The starting design is a 63-residue minibinder, one strand and three helices, set against the sporulation protein YabP from Clostridiaceae. Every structure and effect here is computed, and none has been confirmed by experiment.

Target sequence: MESKKEMNVEEKKSNLTLQNRKKLQVSGVQEVISFNEEEIILSTSLGGLNIKGQNLKMNKLDVNNGELNITGTINSCIYRSNKKPEKKDTILSRLFR

Starting design: NNKFEIEFDEVSDKSALLIALALRLKRLNISPEEIEEKIKMMEGFSEEELREMLEYLREIRNQ

Folding the sequences together gives this model.
């Protein structure tokens, strides 16, 4: 959900901004699970995010908002949704689909 | 007003490890100011030492 003025009431926010397939900005990043030049796996406030590409580099981190700047050639960005747990976060996850 | 930014002129496996470490420290409730200070100190560590440190911090529960 990349609403420009969607001021939602949920406290968890994470946005993806992709420019020219070369610059990817991800906000709400909680952890870098793994990284290499072809794949970066992140944990975000909206779930896991698998980024695939070529020459992927992490250039900059804004610690306050967990905003991570990635450069390289971006092939795909795939959110991994966890459907198994019936915890309270599962309800919020459904609202963001 | 982006006082707690970590940016690298030369991007490498080491700088990526430092970013991963910064995020892990944040999950452990370390303040952004302290994170920036610790990351600056860790720039002096070897890549192998940074990988070991990241592995160690990932075993610590964040609550």
């Amino acid at each position: 959900m990349e609403s420009k003025k969607e001021m939602n009431v949920e406290e968890k926010k994470s946005n993806l901004t992709l420019q020219n397939r070369k610059k990817l900005q991800v906000s709400g990043v909680q952890e870098v699970i793994s990284f290499n030049e072809e794949e970066i796996i992140l944990s975000t406030s909206l779930g896991g995010l698998n980024i695939k590409g070529q020459n992927l580099k992490m250039n900059k981190l804004d610690v306050n908002n967990g905003e991570l700047n990635i450069t390289g050639t971006i092939n795909s960005c795939i959110y991994r949704s966890n459907k198994k747990p019936e915890k309270k976060d599962t309800i919020l996850s459904r609202l963001f689909r | 007003n982006n006082k707690f930014e970590i940016e690298f002129d030369e991007v490498s496996d080491k700088s990526a490890l430092l970013i991963a470490l910064a995020l892990r420290l944040k999950r452990l409730n370390i303040s952004p100011e302290e994170i920036e200070e610790k990351i600056k100190m860790m720039e002096g560590f070897s890549e192998e030492e940074l990988r070991e440190m990241l592995e160690y911090l990932r075993e610590i529960r964040n609550q």

The binder's Phe4, Ile6 and Phe8 make backbone hydrogen bonds to the target's Val63, Leu61 and Asn59, pairing strand with strand. Its first helix lays Ile19 and Leu23 around the target's Leu61, while its Arg24, Arg27 and Arg58 form salt bridges with the target's Glu31.

The first mutant swaps isoleucine 19 to phenylalanine, and predicted binding weakens sharply. Ile19 sits against the target's Met58, Leu61 and Leu68, whereas the mutant cannot be placed reliably. A rigid ring is probably too bulky for this hydrophobic spot.

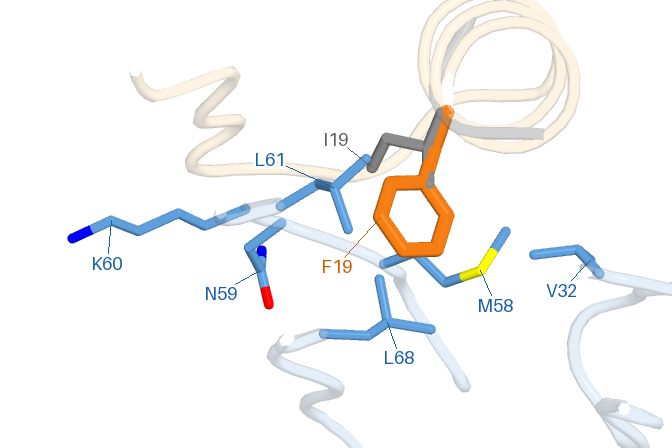
Isoleucine 19 to phenylalanine, overlaid on the earlier pose near the target's Met58, Leu61 and Leu68, with the old side chain gray, the new one orange and target residues blue. Dashes in these pictures mark polar contacts in a single prediction; the text follows the consensus of the predictions, so the two can differ.

With proline 32 to alanine, the binder is predicted to bind about as well as the best design so far. The second helix's proline rests on the target's Val63 and alanine only grazes it, so that contact seems dispensable.

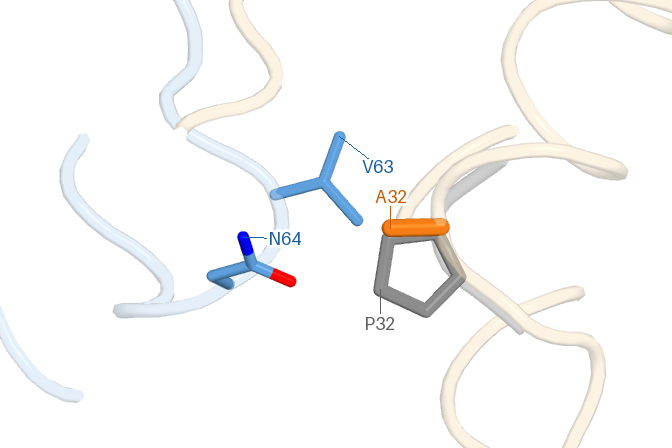
Proline 32 to alanine, beside the target's Val63 and Asn64.

The alanine 20 to aspartate mutant is expected to engage the target less strongly. Aspartate keeps alanine's contact with the target's Val32 and hydrogen-bonds to its backbone, but the binder's Arg58 loses its own bond there. Placing a carboxylate against valine and near the target's Glu31 is probably costly.

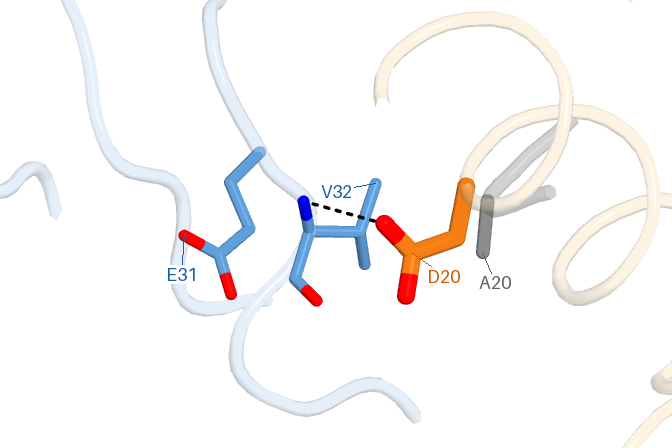
Alanine 20 to aspartate, with the target's Glu31 and Val32.

Together, glutamate 5 to glutamine and serine 15 to methionine hinder modelled binding. Gln5 gives up the salt bridge to the target's Lys60. Met15 reaches the target's Asn59, which loses its backbone bond to the binder's Phe8. Either swap could be responsible.

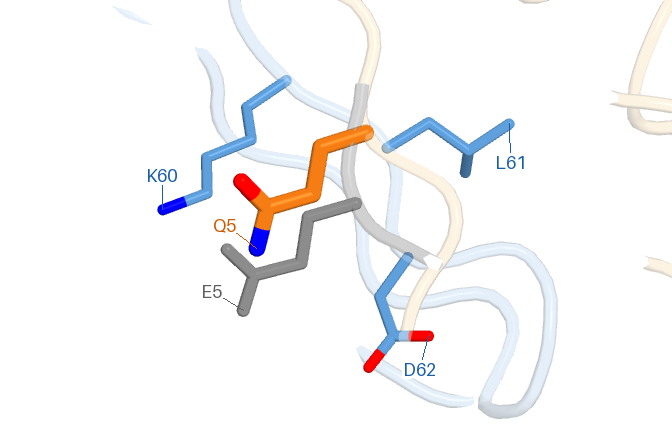
Glutamate 5 to glutamine, with the target's Lys60, Leu61 and Asp62.

Pairing phenylalanine 4 to valine with alanine 16 to glycine raises predicted affinity. Val4 keeps the backbone bond to the target's Val63, nestles against that residue and adds a bond to its neighbor Asn64. Gly16 largely gives up alanine's contact with the target's Phe35. The credit cannot be divided, and this becomes the best design so far.

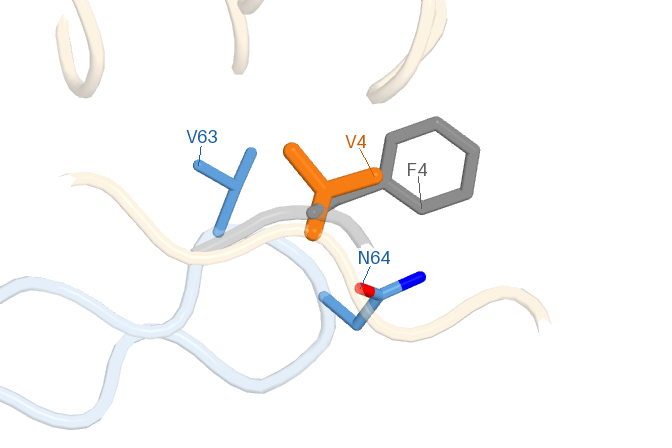
Phenylalanine 4 to valine, with the target's Val63 and Asn64.

After phenylalanine 8 to tyrosine, leucine 23 to serine and proline 32 to isoleucine, computed affinity roughly holds. Tyr8 preserves the strand pairing, and Ile32 leans on the target's Val63. Ser23 loses leucine's contacts with the target's Val29, Gln30 and Leu61 but hydrogen-bonds to the backbone of its Val32. Gains and losses may cancel, and the swaps are not kept.

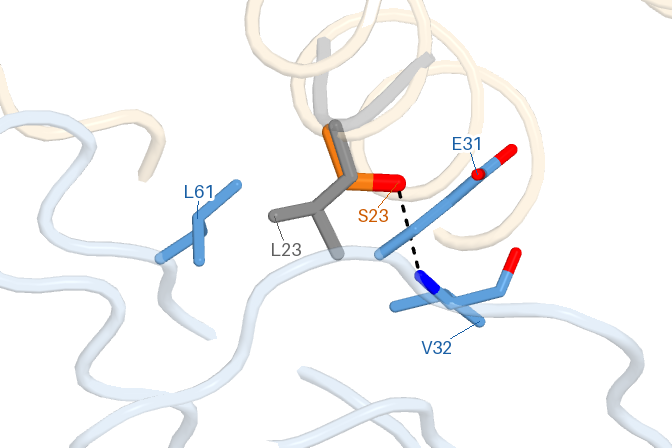
Leucine 23 to serine, with the old binder overlaid on the new pose beside the target's Glu31, Val32 and Leu61.

Swapping leucine 23 to histidine greatly weakens predicted binding, and no dependable complex emerges. Since serine was tolerated in combination, the likely trouble is fitting a stiff polar ring between the target's Val29 and Leu61.

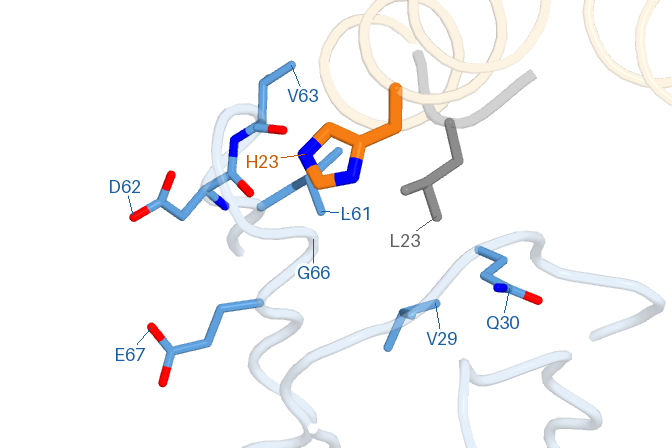
Leucine 23 to histidine, overlaid on the earlier pose near the target's Val29, Gln30 and Leu61.

A mutant with valine 4 to tryptophan, glycine 16 to phenylalanine and arginine 27 to serine is predicted to bind far more weakly than the best design so far. There is no trustworthy pose to inspect. Crowding is plausible, as large rings replace small residues beside the target's Val63 and Phe35, but no single swap can be blamed.

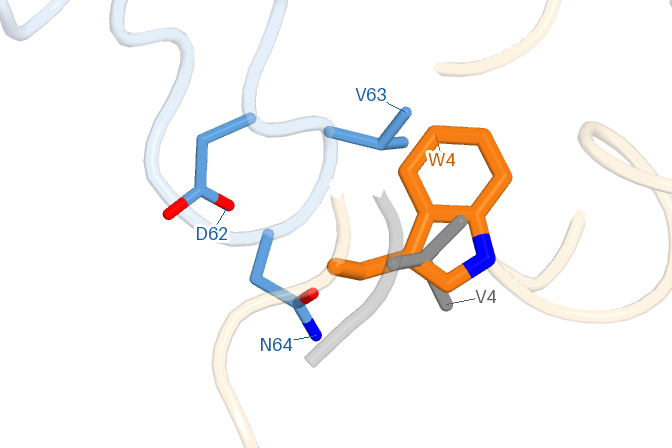
Valine 4 to tryptophan, overlaid on the earlier pose beside the target's Asp62, Val63 and Asn64.

With phenylalanine 8 to leucine and arginine 27 to phenylalanine, the modelled binder engages less strongly. Leu8 loses the backbone bond to the target's Asn59, and Phe27 finds no lasting partner where arginine lay against the target's Gln30.

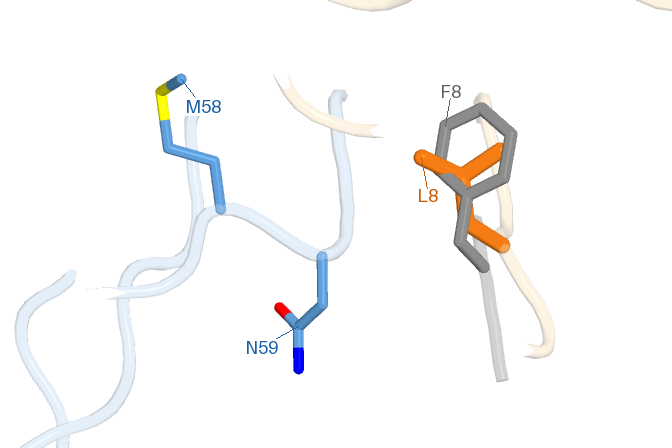
Phenylalanine 8 to leucine, with the target's Met58 and Asn59.

On its own, phenylalanine 8 to isoleucine hinders predicted binding. The backbone bond to the target's Asn59 survives, and the small shifts elsewhere offer no clear explanation. Taken with the tyrosine and leucine mutants, this suggests the position prefers an aromatic ring.

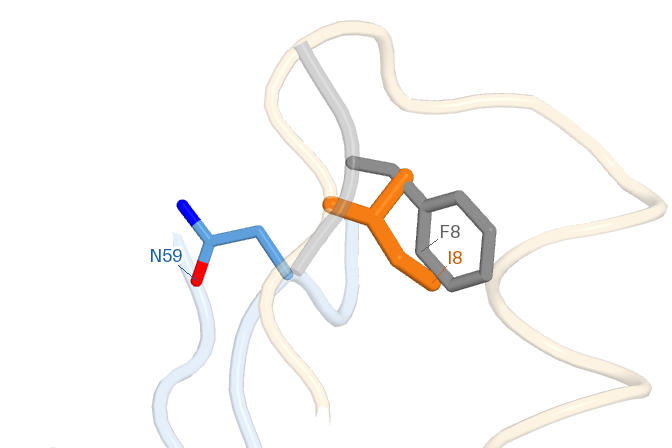
Phenylalanine 8 to isoleucine, beside the target's Asn59.

Leucine 28 to phenylalanine essentially preserves computed affinity. Neither side chain on the first helix keeps hold of the target, which probably explains the indifference.

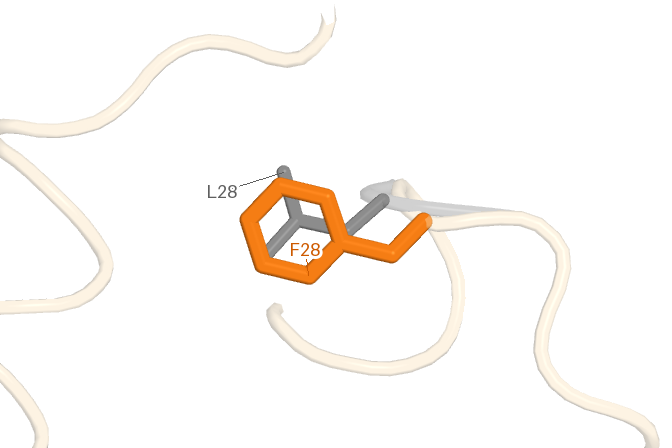
Leucine 28 to phenylalanine, with no target residue close enough to draw.

When arginine 24 goes to threonine, predicted affinity stays about level. Its salt bridge to the target's Glu31 disappears, but Arg61 on the binder's third helix forms one instead, apparently compensating.

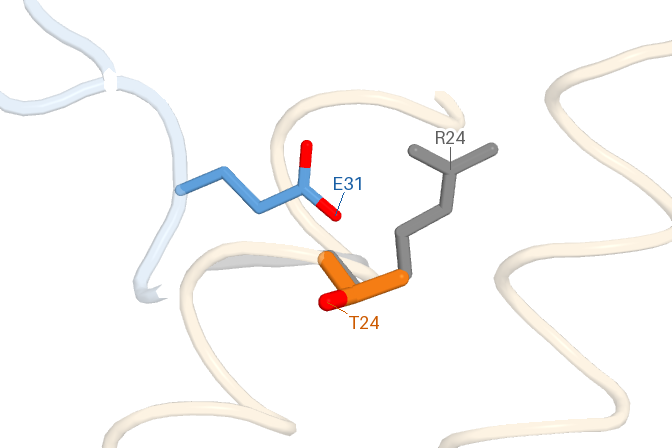
Arginine 24 to threonine, near the target's Glu31.

Changing arginine 24 to asparagine leaves modelled binding much as it is. Asparagine only brushes the target's Glu31, and the binder's Arg61 again steps in. Neither swap at this position is carried forward.

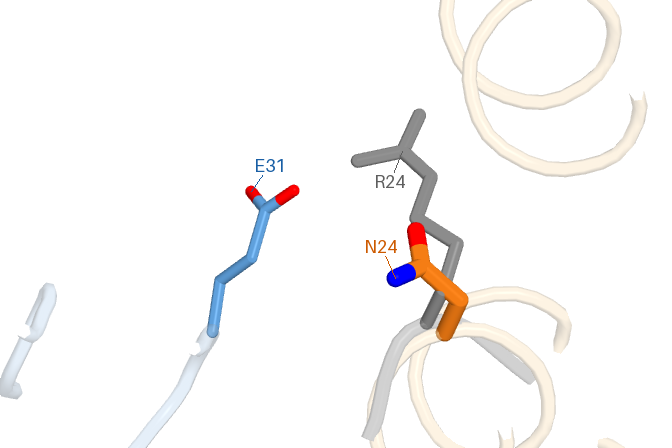
Arginine 24 to asparagine, near the target's Glu31.

With valine 11 to serine, the binder is expected to bind more strongly. Valine lay across the target's Lys57, Met58 and Asn59. Serine hardly reaches them, but the binder's Glu10 and Ser12 now make backbone hydrogen bonds to Lys57. A smaller, polar residue seems to let this loop settle against the target's strand. This is now the best design so far.

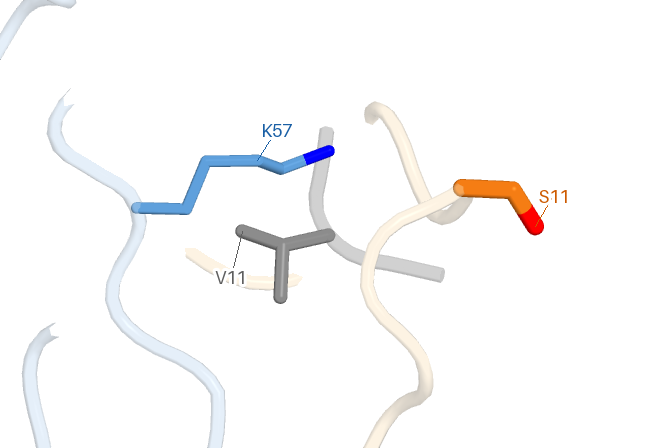
Valine 11 to serine, with the old binder overlaid on the new pose beside the target's Lys57.

The lysine 26 to arginine mutant engages the target about equally well in the prediction and is set aside. Both side chains donate hydrogen bonds to the backbone of the target's Val63 and Asn64, so either long, basic residue appears to serve.

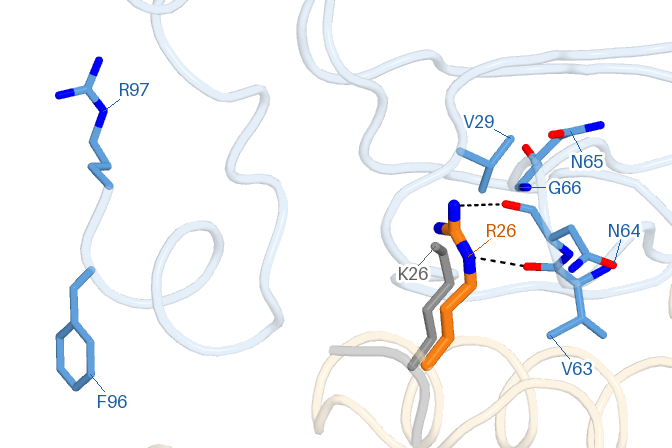
Lysine 26 to arginine, with the target's Val63 and Asn64.

Combining glutamate 7 to aspartate, glycine 16 to isoleucine and lysine 26 to phenylalanine badly hinders predicted binding. No reliable pose results, leaving several suspects. Asp7 has less reach toward the target's Lys60, Ile16 adds bulk near the target's Phe35, and Phe26 cannot donate lysine's hydrogen bonds.

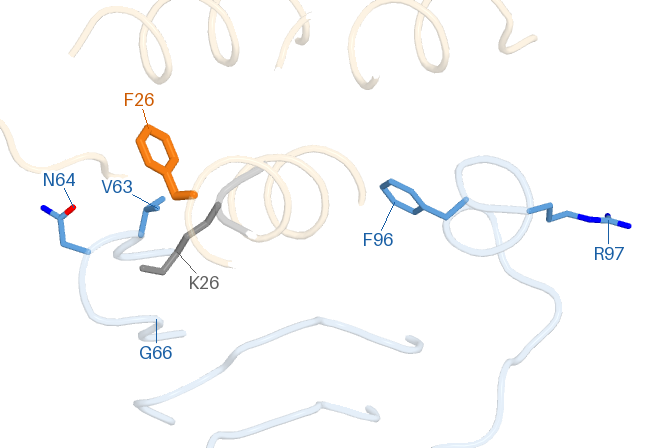
Lysine 26 to phenylalanine, near the target's Val63 and Asn64.

Glutamate 10 to glycine with lysine 26 to arginine lowers computed affinity. Arg26 keeps lysine's bonds and was neutral alone, which points to the glycine. The binder's residues 10 and 12 lose their bonds to the target's Lys57, and its Ser15 lets go of the target's Met58, perhaps because the loop is now too flexible.

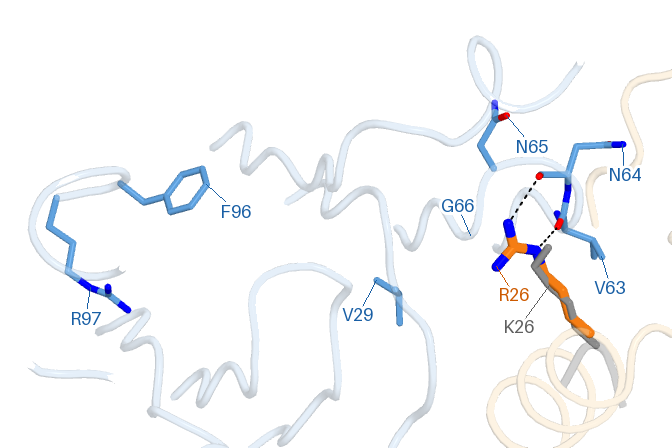
Lysine 26 to arginine in the double mutant, with the target's Val63 and Asn64.

After glutamate 5 to threonine and isoleucine 19 to methionine, predicted affinity falls steeply. Thr5 touches the target's Lys60 without a salt bridge, and Met19 misses the target's Leu68. The binder's loop also loses its backbone bonds to the target's Lys57, though Ser11 makes new bonds nearby. Either swap, or both, may be at fault.

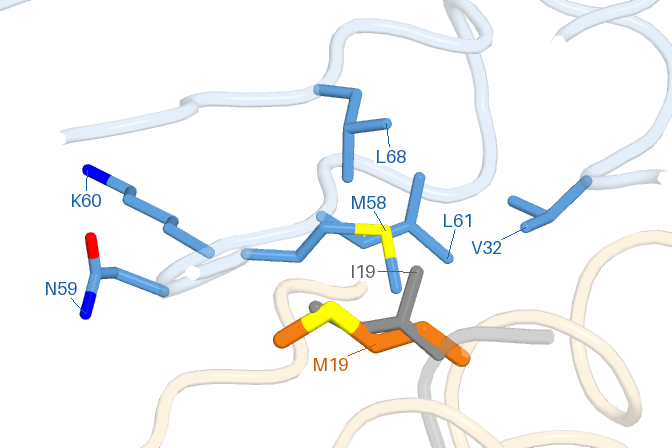
Isoleucine 19 to methionine, among the target's Met58, Leu61 and Leu68.

Making isoleucine 6 to leucine, arginine 24 to glutamate and arginine 27 to glutamine together strengthens modelled binding. Leu6 keeps isoleucine's backbone bond to the target's Leu61 and its contact with the target's Val63. Gln27 trades a salt bridge with the target's Glu31 for a hydrogen bond to the backbone of neighboring Gln30. Glu24 puts like charge near Glu31, ordinarily a liability, but the binder's Arg61 again supplies a bridge. No swap is isolated, and all three are kept.

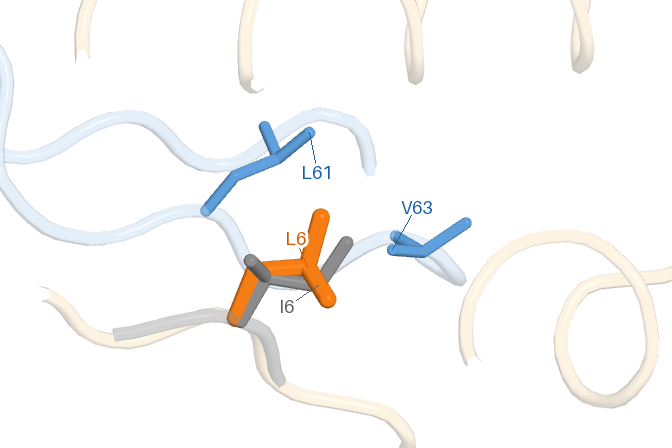
Isoleucine 6 to leucine, with the target's Leu61 and Val63.

That mutant is the best overall, carrying Val4, Leu6, Ser11, Gly16, Glu24 and Gln27. It is predicted to bind far better than the start, with a confidently modelled interface.

Final design: NNKVELEFDESSDKSGLLIALALELKQLNISPEEIEEKIKMMEGFSEEELREMLEYLREIRNQ

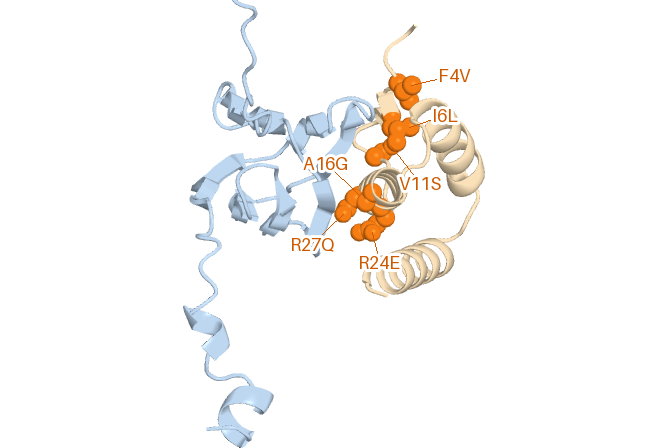
The final complex, with the target pale blue, the binder pale orange and side chains that differ from the start as orange spheres.

The predictions favor a binder that pairs its backbone with the target from Lys57 to Asn64. Along that stretch, the binder does best with aliphatic residues at 4 and 6 against the target's Val63, an aromatic at 8, and glutamate at 10 followed by serine at 11. Glutamate at 5, facing the target's Lys60, looks worth keeping, although it was only changed in combination.

On the binder's first helix, the predictions favor isoleucine at 19 and leucine at 23 over the hydrophobic patch around the target's Leu61, small uncharged residues at 16 and 20, and lysine or arginine at 26. The target's Glu31 keeps basic partners, but the binder's Arg58 and Arg61 appear sufficient, leaving room for glutamate at 24 and glutamine at 27. The things to avoid are rings at 19 or 23, aspartate at 20, glycine at 10 and, less certainly, bulk at 16.